# Mutating a minibinder against a Dietzia VapC toxin

The target was a VapC family toxin from a type II toxin-antitoxin system of Dietzia, possibly one domain of the full protein.

Target sequence: MTVLLDTHLILWWMSGSPGVGPRSRALLSSSPSRYCSAVSIWEIALKKSRGKLDVVDGFEDQIPSMGMTHLPIDATHAAAVSAVSLPHRDPFDQLLVAQAQVDGLRLLTADAAILSAGLEFVLDARE

Starting binder, 65 residues: SWLYDQAYKIFKEKGADAARAFVSSFMNTVLAFSIKYGDERAIRETKANHQEYLNIVDEFVKAAQ

Predicted structure:
């Protein structure tokens, strides 16, 4: 099973000790692919530029060596955001959900707002 | 892990205080996400992981002596 990680899980993965439930830990360990969306790279870069996250310049080049695979965003993903209905309007979350739907991926997340939407392709990282 | 390797690189280039500051900045961001999501287990595990990395920097200092 291939999974798309939300930004929180990417940061956890980078630290080597993800705060996920036992089923999710097993899934991440056994998966052939863990996708890192360009959306998450954008969110991290914005937090860095605003002084809210300290990551080295060029960290995105290190993603493959951490066992994650870059996943691009295109116009189809962006257009699909209009069909996403979440309890909050976080644009990063909206685009991530849209990408998972368009690309036929499972989104792994611990975000209660995303989980509450009841989307069948969303997996609960707490389990 | 990437964080371990970065902490060690910063320790070698800039010293222990810089490595600790880097680890804390990173872990505080992870913690902010855990709080935003309301995930009590993730909050607890992030705090423990933060302390584990601070202990790792202490070990870098010990090994360098």
């Amino acid at each position: 099973m291939t999974v798309l990680l939300d930004t929180h899980l990417i940061l956890w993965w980078m630290s080597g000790s993800p705060g996920v439930g036992p089923r999710s830990r097993a899934l991440l360990s056994s998966s052939p692919s863990r996708y890192c969306s360009a959306v998450s790279i954008w969110e991290i870069a914005l937090k860095k530029s605003r002084g809210k996250l300290d990551v080295v310049d060029g960290f995105e080049d290190q993603i493959p060596s951490m066992g994650m695979t870059h996943l691009p965003i295109d116009a189809t993903h962006a257009a699909a955001v209009s069909a996403v209905s979440l309890p909050h309007r976080d644009p990063f979350d909206q685009l991530l959900v849209a990408q998972a739907q368009v690309d036929g991926l499972r989104l792994l997340t611990a975000d209660a707002a995303i989980l509450s939407a009841g989307l069948e392709f969303v997996l609960d990282a707490r389990e | 892990s990437w964080l371990y390797d970065q902490a060690y690189k910063i320790f070698k280039e800039k010293g222990a205080d810089a490595a600790r500051a880097f680890v804390s900045s990173f872990m505080n961001t992870v913690l902010a996400f855990s709080i935003k999501y309301g995930d009590e287990r993730a909050i607890r595990e992030t705090k423990a992981n933060h302390q584990e990395y601070l202990n790792i920097v202490d070990e870098f200092v010990k090994a360098a002596q």

The site ran from the target's helical H8, L11, W12, M14 and S15 out to Q62 and M66 on one side and D111 and R126 on the other. The binder met it with three helices. All structures and binding changes here were computed, not observed.

Each round mutated the best binder so far, called the reference, and mutations were carried forward only where stated.

## Round 1: F33Y/R41A

F33→Y/R41→A changed a helix 2 ring lying against the target's T7, H8, L11, E43 and K47, and a helix 3 arginine that skimmed the surface. Predicted binding was essentially unchanged. Y33 stayed in place and hydrogen-bonded to the target's E43, while A41 made no lasting contact.

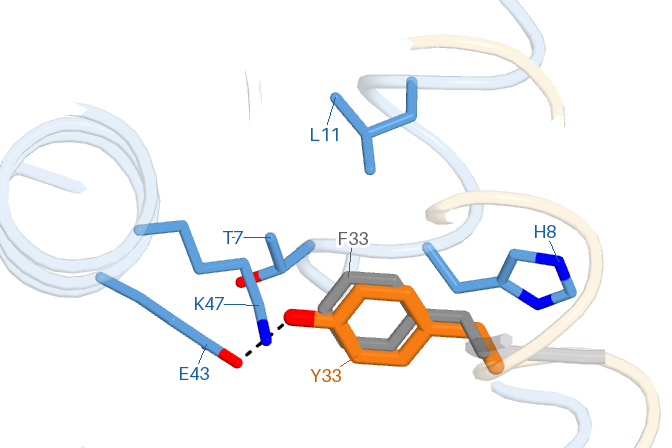
F33→Y near T7, H8, L11, E43 and K47, with the old side chain gray, the new one orange and target residues blue. These views use one predicted model apiece and draw its polar contacts as dashes; the discussion ignores those that don't recur across predictions.

## Round 2: S34D

S34→D replaced a helix 2 serine hydrogen-bonded to the target's H8. The variant was predicted to bind about as before. Aspartate kept that bond, apparently doing the same job.

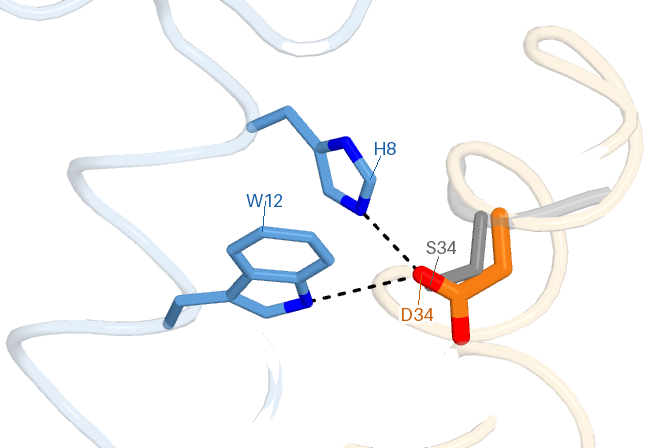
S34→D beside the target's H8 and W12.

## Round 3: Y53L

Y53→L removed a helix 3 hydrogen bond to the backbone of the target's S15. This left predicted binding level. Leucine hardly reached S15, but the binder's N49 picked up a backbone bond there, perhaps compensating.

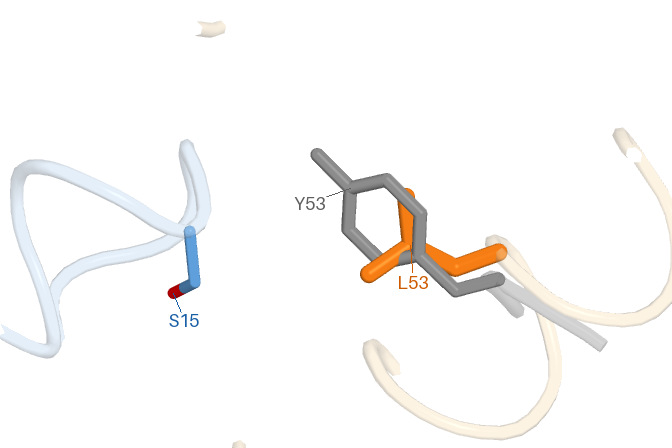
Y53→L beside the target's S15.

## Round 4: Y37K

Y37→K exchanged a helix 2 tyrosine that hydrogen-bonded to the target's D6 and touched H8, A110 and D111. The variant was predicted to bind more tightly and became the reference. Lysine formed salt bridges with the target's D93 and D111, so a positive charge probably suited this acidic patch better than a ring.

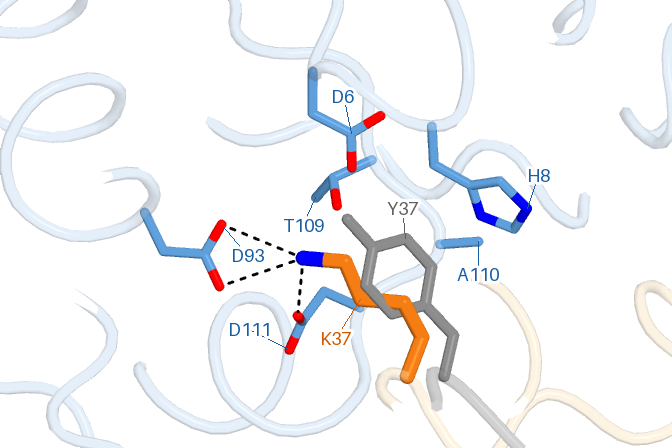
Y37→K among the target's D6, H8, D93 and D111.

## Round 5: F26G/F33W/S34A/D39Q

F26→G/F33→W/S34→A/D39→Q altered F26's contact with the target's L11, M14, L53 and V55, the F33 site, the bond to H8 and a peripheral loop residue. Together they were predicted to diminish binding greatly. No reliable pose emerged, leaving the cause open, though glycine both removes packing surface and tends to destabilize helices.

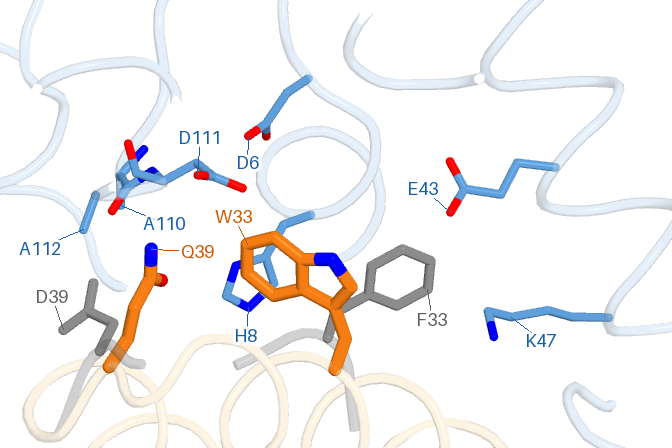
F33→W/D39→Q laid onto the earlier design's pose, near the target's H8, E43, K47 and D111.

## Round 6: L3M/A42G

L3→M/A42→G changed a helix 1 residue resting on the target's S15 and a helix 3 residue against W12. Predicted binding held steady. M3 kept the packing and a backbone bond to the target's M14, an interaction needing no particular side chain. G42 largely let go of W12.

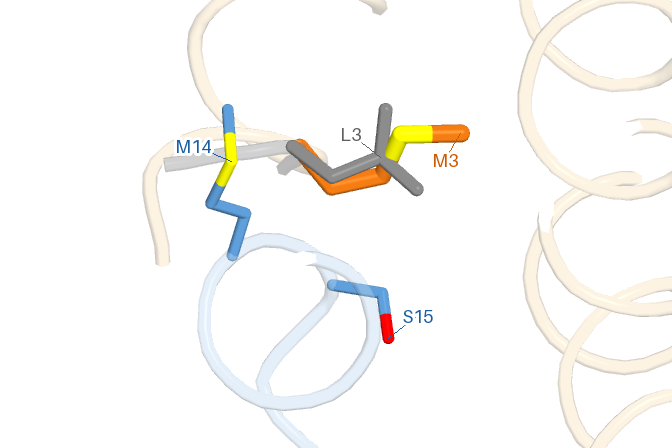
L3→M beside the target's M14 and S15.

## Round 7: M27A/S34D

M27→A/S34→D trimmed a helix 2 methionine grazing the target's S15 and revisited the partner of H8. The pair was predicted to boost binding and was carried forward. D34 kept the H8 bond and A27 lost contact, while the binder's F26 gained packing on S15 and its E45 on the target's P18. S34→D alone had been neutral in an earlier background, so the gain may have come from A27 or the combination.

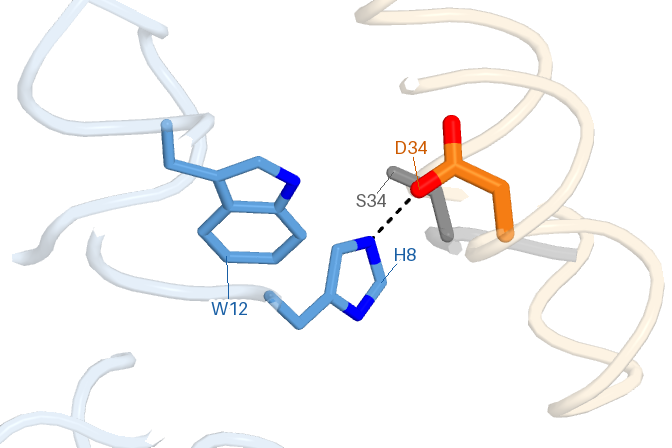
S34→D with the target's H8 and W12.

## Round 8: Y53H

Y53→H again replaced the tyrosine bonded to the target's S15 backbone. This design was predicted to bind much more tightly, making it the reference. H53 only brushed S15, while the binder's D34 gained a hydrogen bond to the target's W12. A compact polar ring may have offered something leucine had not, but the contacts did not explain so large a gain.

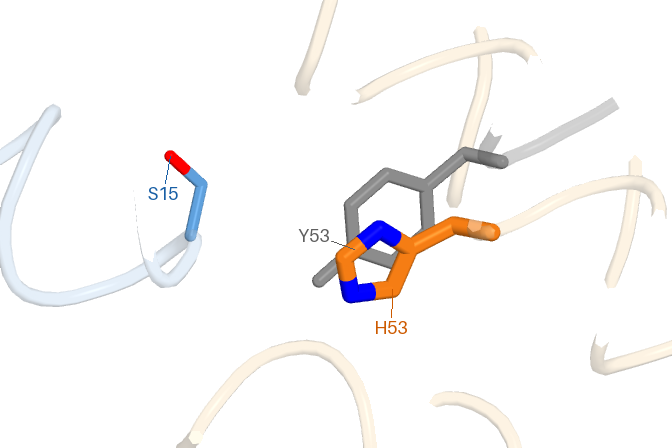
Y53→H beside the target's S15.

## Round 9: E45D

E45→D shortened a helix 3 glutamate that lay on the target's P18 and paired with R126. The single mutation was predicted to diminish binding sharply. Aspartate kept P18 but lost the salt bridge, suggesting that reach mattered as well as charge.

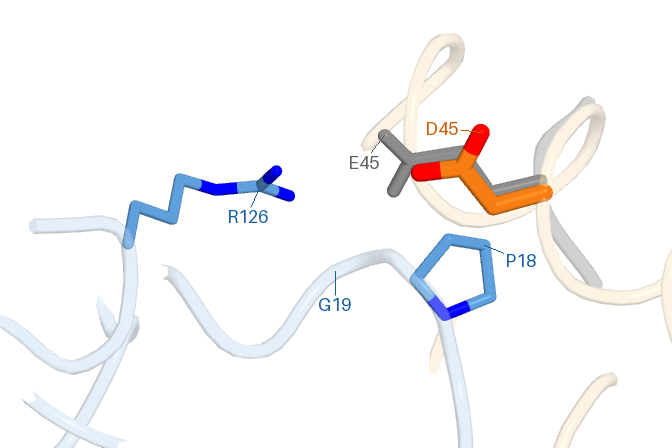
E45→D near the target's P18, G19 and R126.

## Round 10: F26Q/E45D

F26→Q/E45→D combined that shortening with a polar replacement for the ring on the target's L11, M14 and S15. The variant was predicted to bind far more weakly. Q26 made only glancing contacts, and D45 again missed R126. Since E45→D alone had been so costly, glutamine's share was unclear.

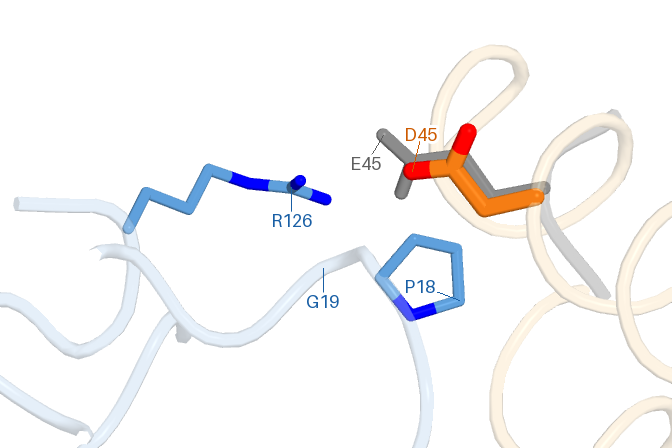
E45→D with the target's P18, G19 and R126.

## Round 11: W2M

W2→M replaced the helix 1 tryptophan that packed on the target's M14, Q62 and M66 and hydrogen-bonded to Q62 and the M14 backbone. This was predicted to diminish binding. Methionine retained only M66, probably lacking the indole's breadth and hydrogen-bond donor.

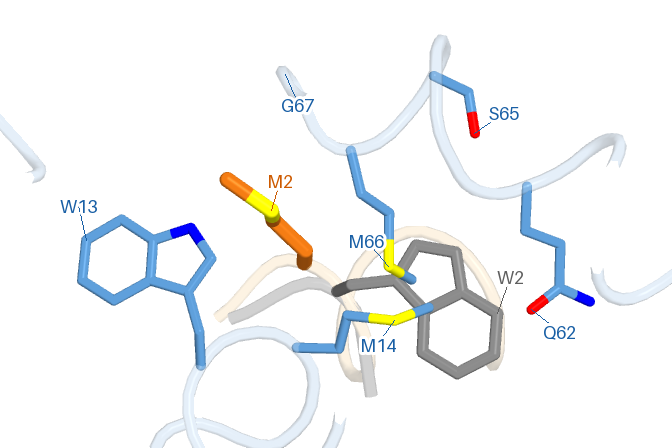
W2→M among the target's M14, Q62, S65 and M66.

## Round 12: V30A/K37D

V30→A/K37→D shrank a helix 2 valine lightly touching the target's H8, L11 and W12, and reversed the charge paired with D93 and D111. Much weaker binding was predicted. A30 stayed in light contact, and D37 bonded to H8 but sat close to D111. Repulsion replacing salt bridges was the likely cause, although neither mutation was tested alone.

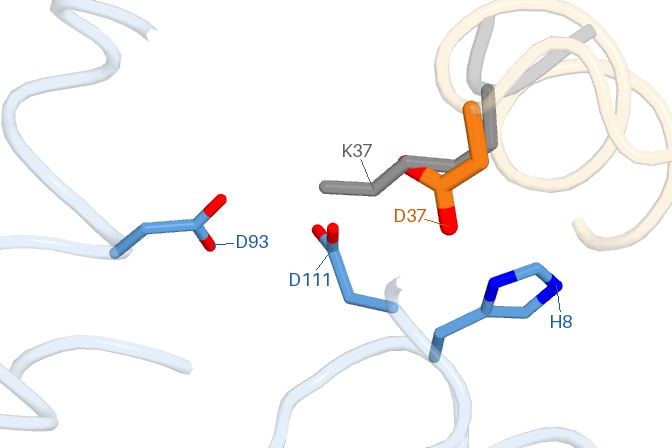
K37→D near the target's H8, D93 and D111.

## Round 13: K36E

K36→E reversed a helix 2 charge at the fringe of the target's K47 and D90. No appreciable change in binding was predicted. Glutamate paired with K47 but approached the target's E43, so attraction and repulsion may have cancelled.

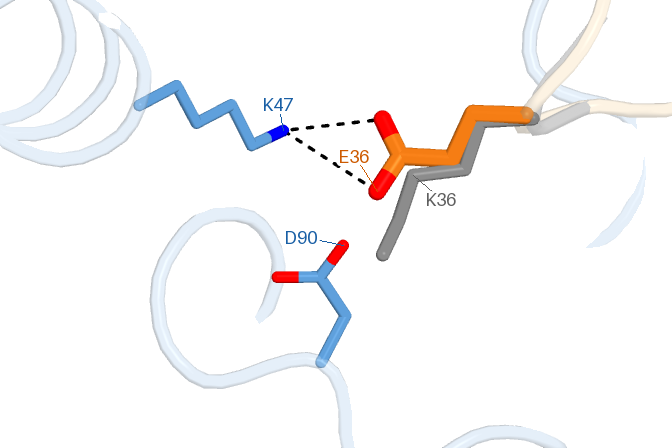
K36→E near the target's K47 and D90.

## Round 14: R41E/E45Y

R41→E/E45→Y changed an arginine lying against the target's like-charged R126 and the glutamate paired with it. The combination was predicted to bind much more weakly. E41 took over the salt bridge, and Y45 lay on the target's P18 and G19. An acid at 41 apparently could not stand in for E45, though the two effects were not separated.

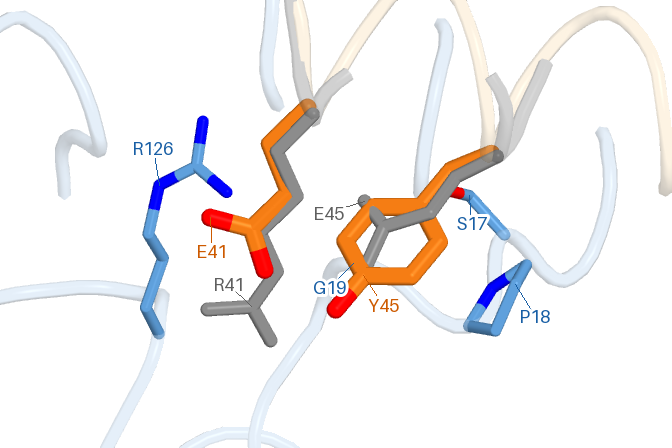
R41→E/E45→Y near the target's S17, P18, G19 and R126.

## Round 15: F26I/A27M/N49L/I56S

F26→I/A27→M/N49→L/I56→S replaced the ring on the target's L11, M14 and S15, an asparagine touching P18 and bonded to the S15 backbone, and residues 27 and 56, which lacked steady contacts. The set was predicted to boost binding and became the reference. I26 met the target's F59, L49 and the restored M27 packed on S15, and S56 stayed clear. Better nonpolar packing was plausible, but no single mutation could be credited.

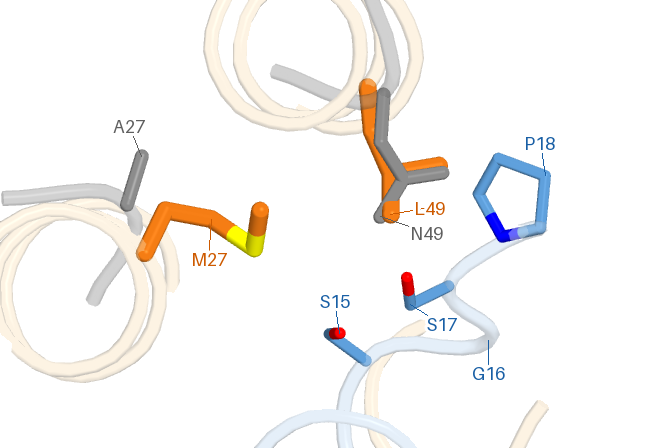
A27→M/N49→L along the target's S15, G16, S17 and P18.

## Round 16: F22M/D39V

F22→M/D39→V altered a helix 2 ring on the target's V56 and a loop aspartate now paired with R126. These were predicted to diminish binding greatly. M22 lost contact, and V39 traded the salt bridge for packing on the target's W12. Either loss could have been responsible.

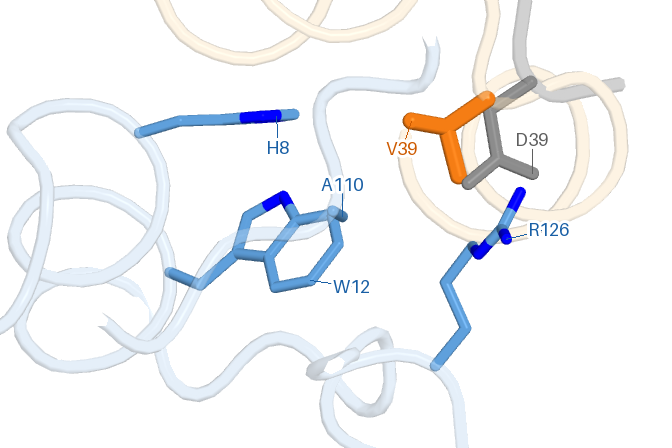
D39→V, with the old binder laid onto the new pose, near the target's H8, W12, A110 and R126.

## Round 17: V30M/A32E/D34S/L49N

V30→M/A32→E/D34→S/L49→N changed the binder's contacts with the target's L11, L53 (a faint one), H8 and W12, and S15, respectively. The result was predicted to bind far more weakly. M30 spread onto W12 and S15, E32 found no partner, S34 kept only the H8 bond, and N49 hydrogen-bonded to S15. Crowding at 30 or the lost W12 bond may have contributed.

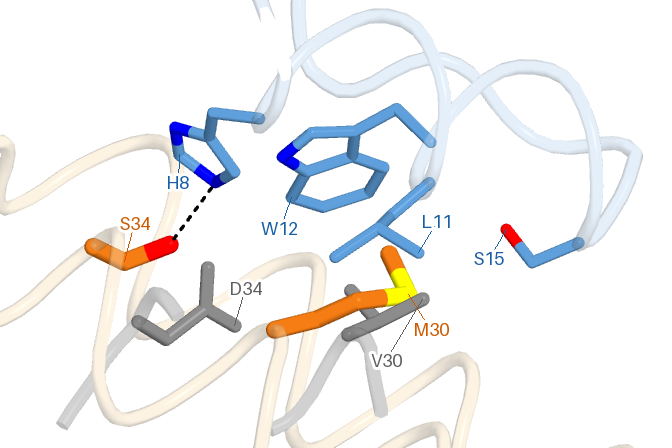
V30→M/D34→S near the target's H8, L11, W12 and S15.

## Round 18: S1D/L3F

S1→D/L3→F changed the terminal serine skimming the target's M14 to G16, and the leucine on S15. Predicted binding stayed about the same. D1 made no stable contact, while F3 packed on M14 and S15 without the backbone bond, suggesting a tolerant edge.

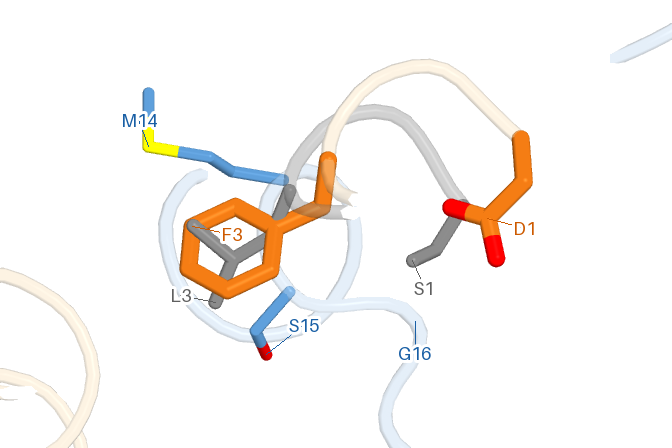
S1→D/L3→F beside the target's M14, S15 and G16.

## Round 19: S1Y/M27H/F33N/L49H

S1→Y/M27→H/F33→N/L49→H changed the terminus, two side chains on the target's S15, and the ring against T7, H8, L11, E43 and L53. This variant was predicted to bind much more weakly, and its pose was too uncertain to interpret. Three polar replacements for nonpolar contacts offered a plausible, unproven explanation.

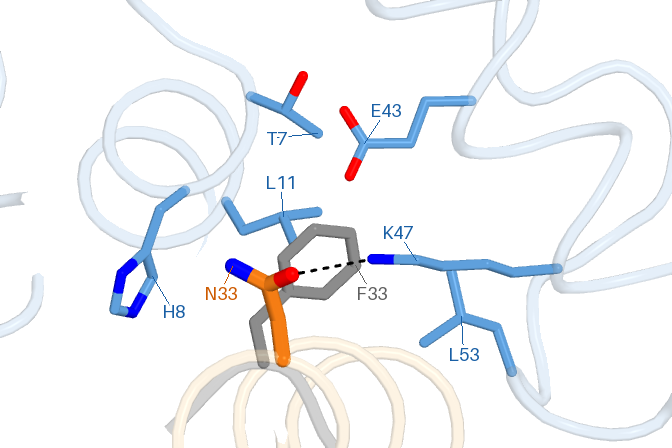
F33→N near the target's T7, H8, L11, E43, K47 and L53.

## What the target favored

The best design came from round 15 and carried F26→I/S34→D/Y37→K/N49→L/Y53→H/I56→S. It was predicted to bind much more tightly than the start, with a confidently modelled interface.

Final binder: SWLYDQAYKIFKEKGADAARAFVSSIMNTVLAFDIKKGDERAIRETKALHQEHLNSVDEFVKAAQ

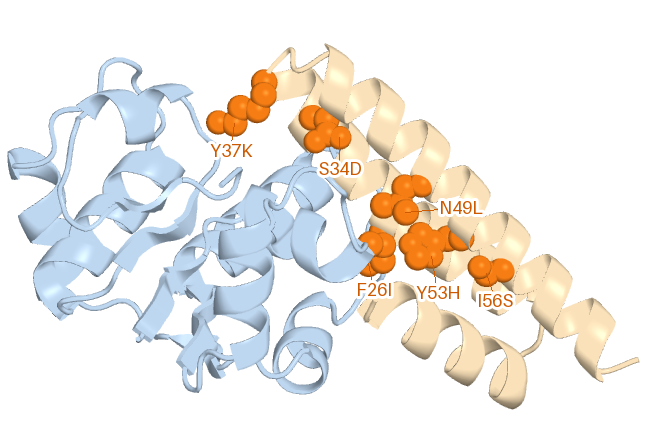
The final complex, with the target pale blue, the binder pale orange and side chains differing from the start as orange spheres.

Single mutations gave the clearest guidance. The predictions favored tryptophan at binder position 2 against the target's M14, Q62 and M66, lysine at 37 facing D111, and histidine at 53 by the S15 backbone. They also favored glutamate at 45 over the target's P18, although in the final model D39 held the R126 salt bridge.

Combined mutations suggested, less firmly, phenylalanine or tyrosine at 33, nonpolar side chains at 22, 26, 30 and 49, and aspartates at 34 and 39. Positions 3 and 36 tolerated the changes tried.

The predictions argued against shortening E45, replacing W2 with methionine, placing an acid at 37 beside the target's aspartates, or stripping several nonpolar contacts from helix 2 at once.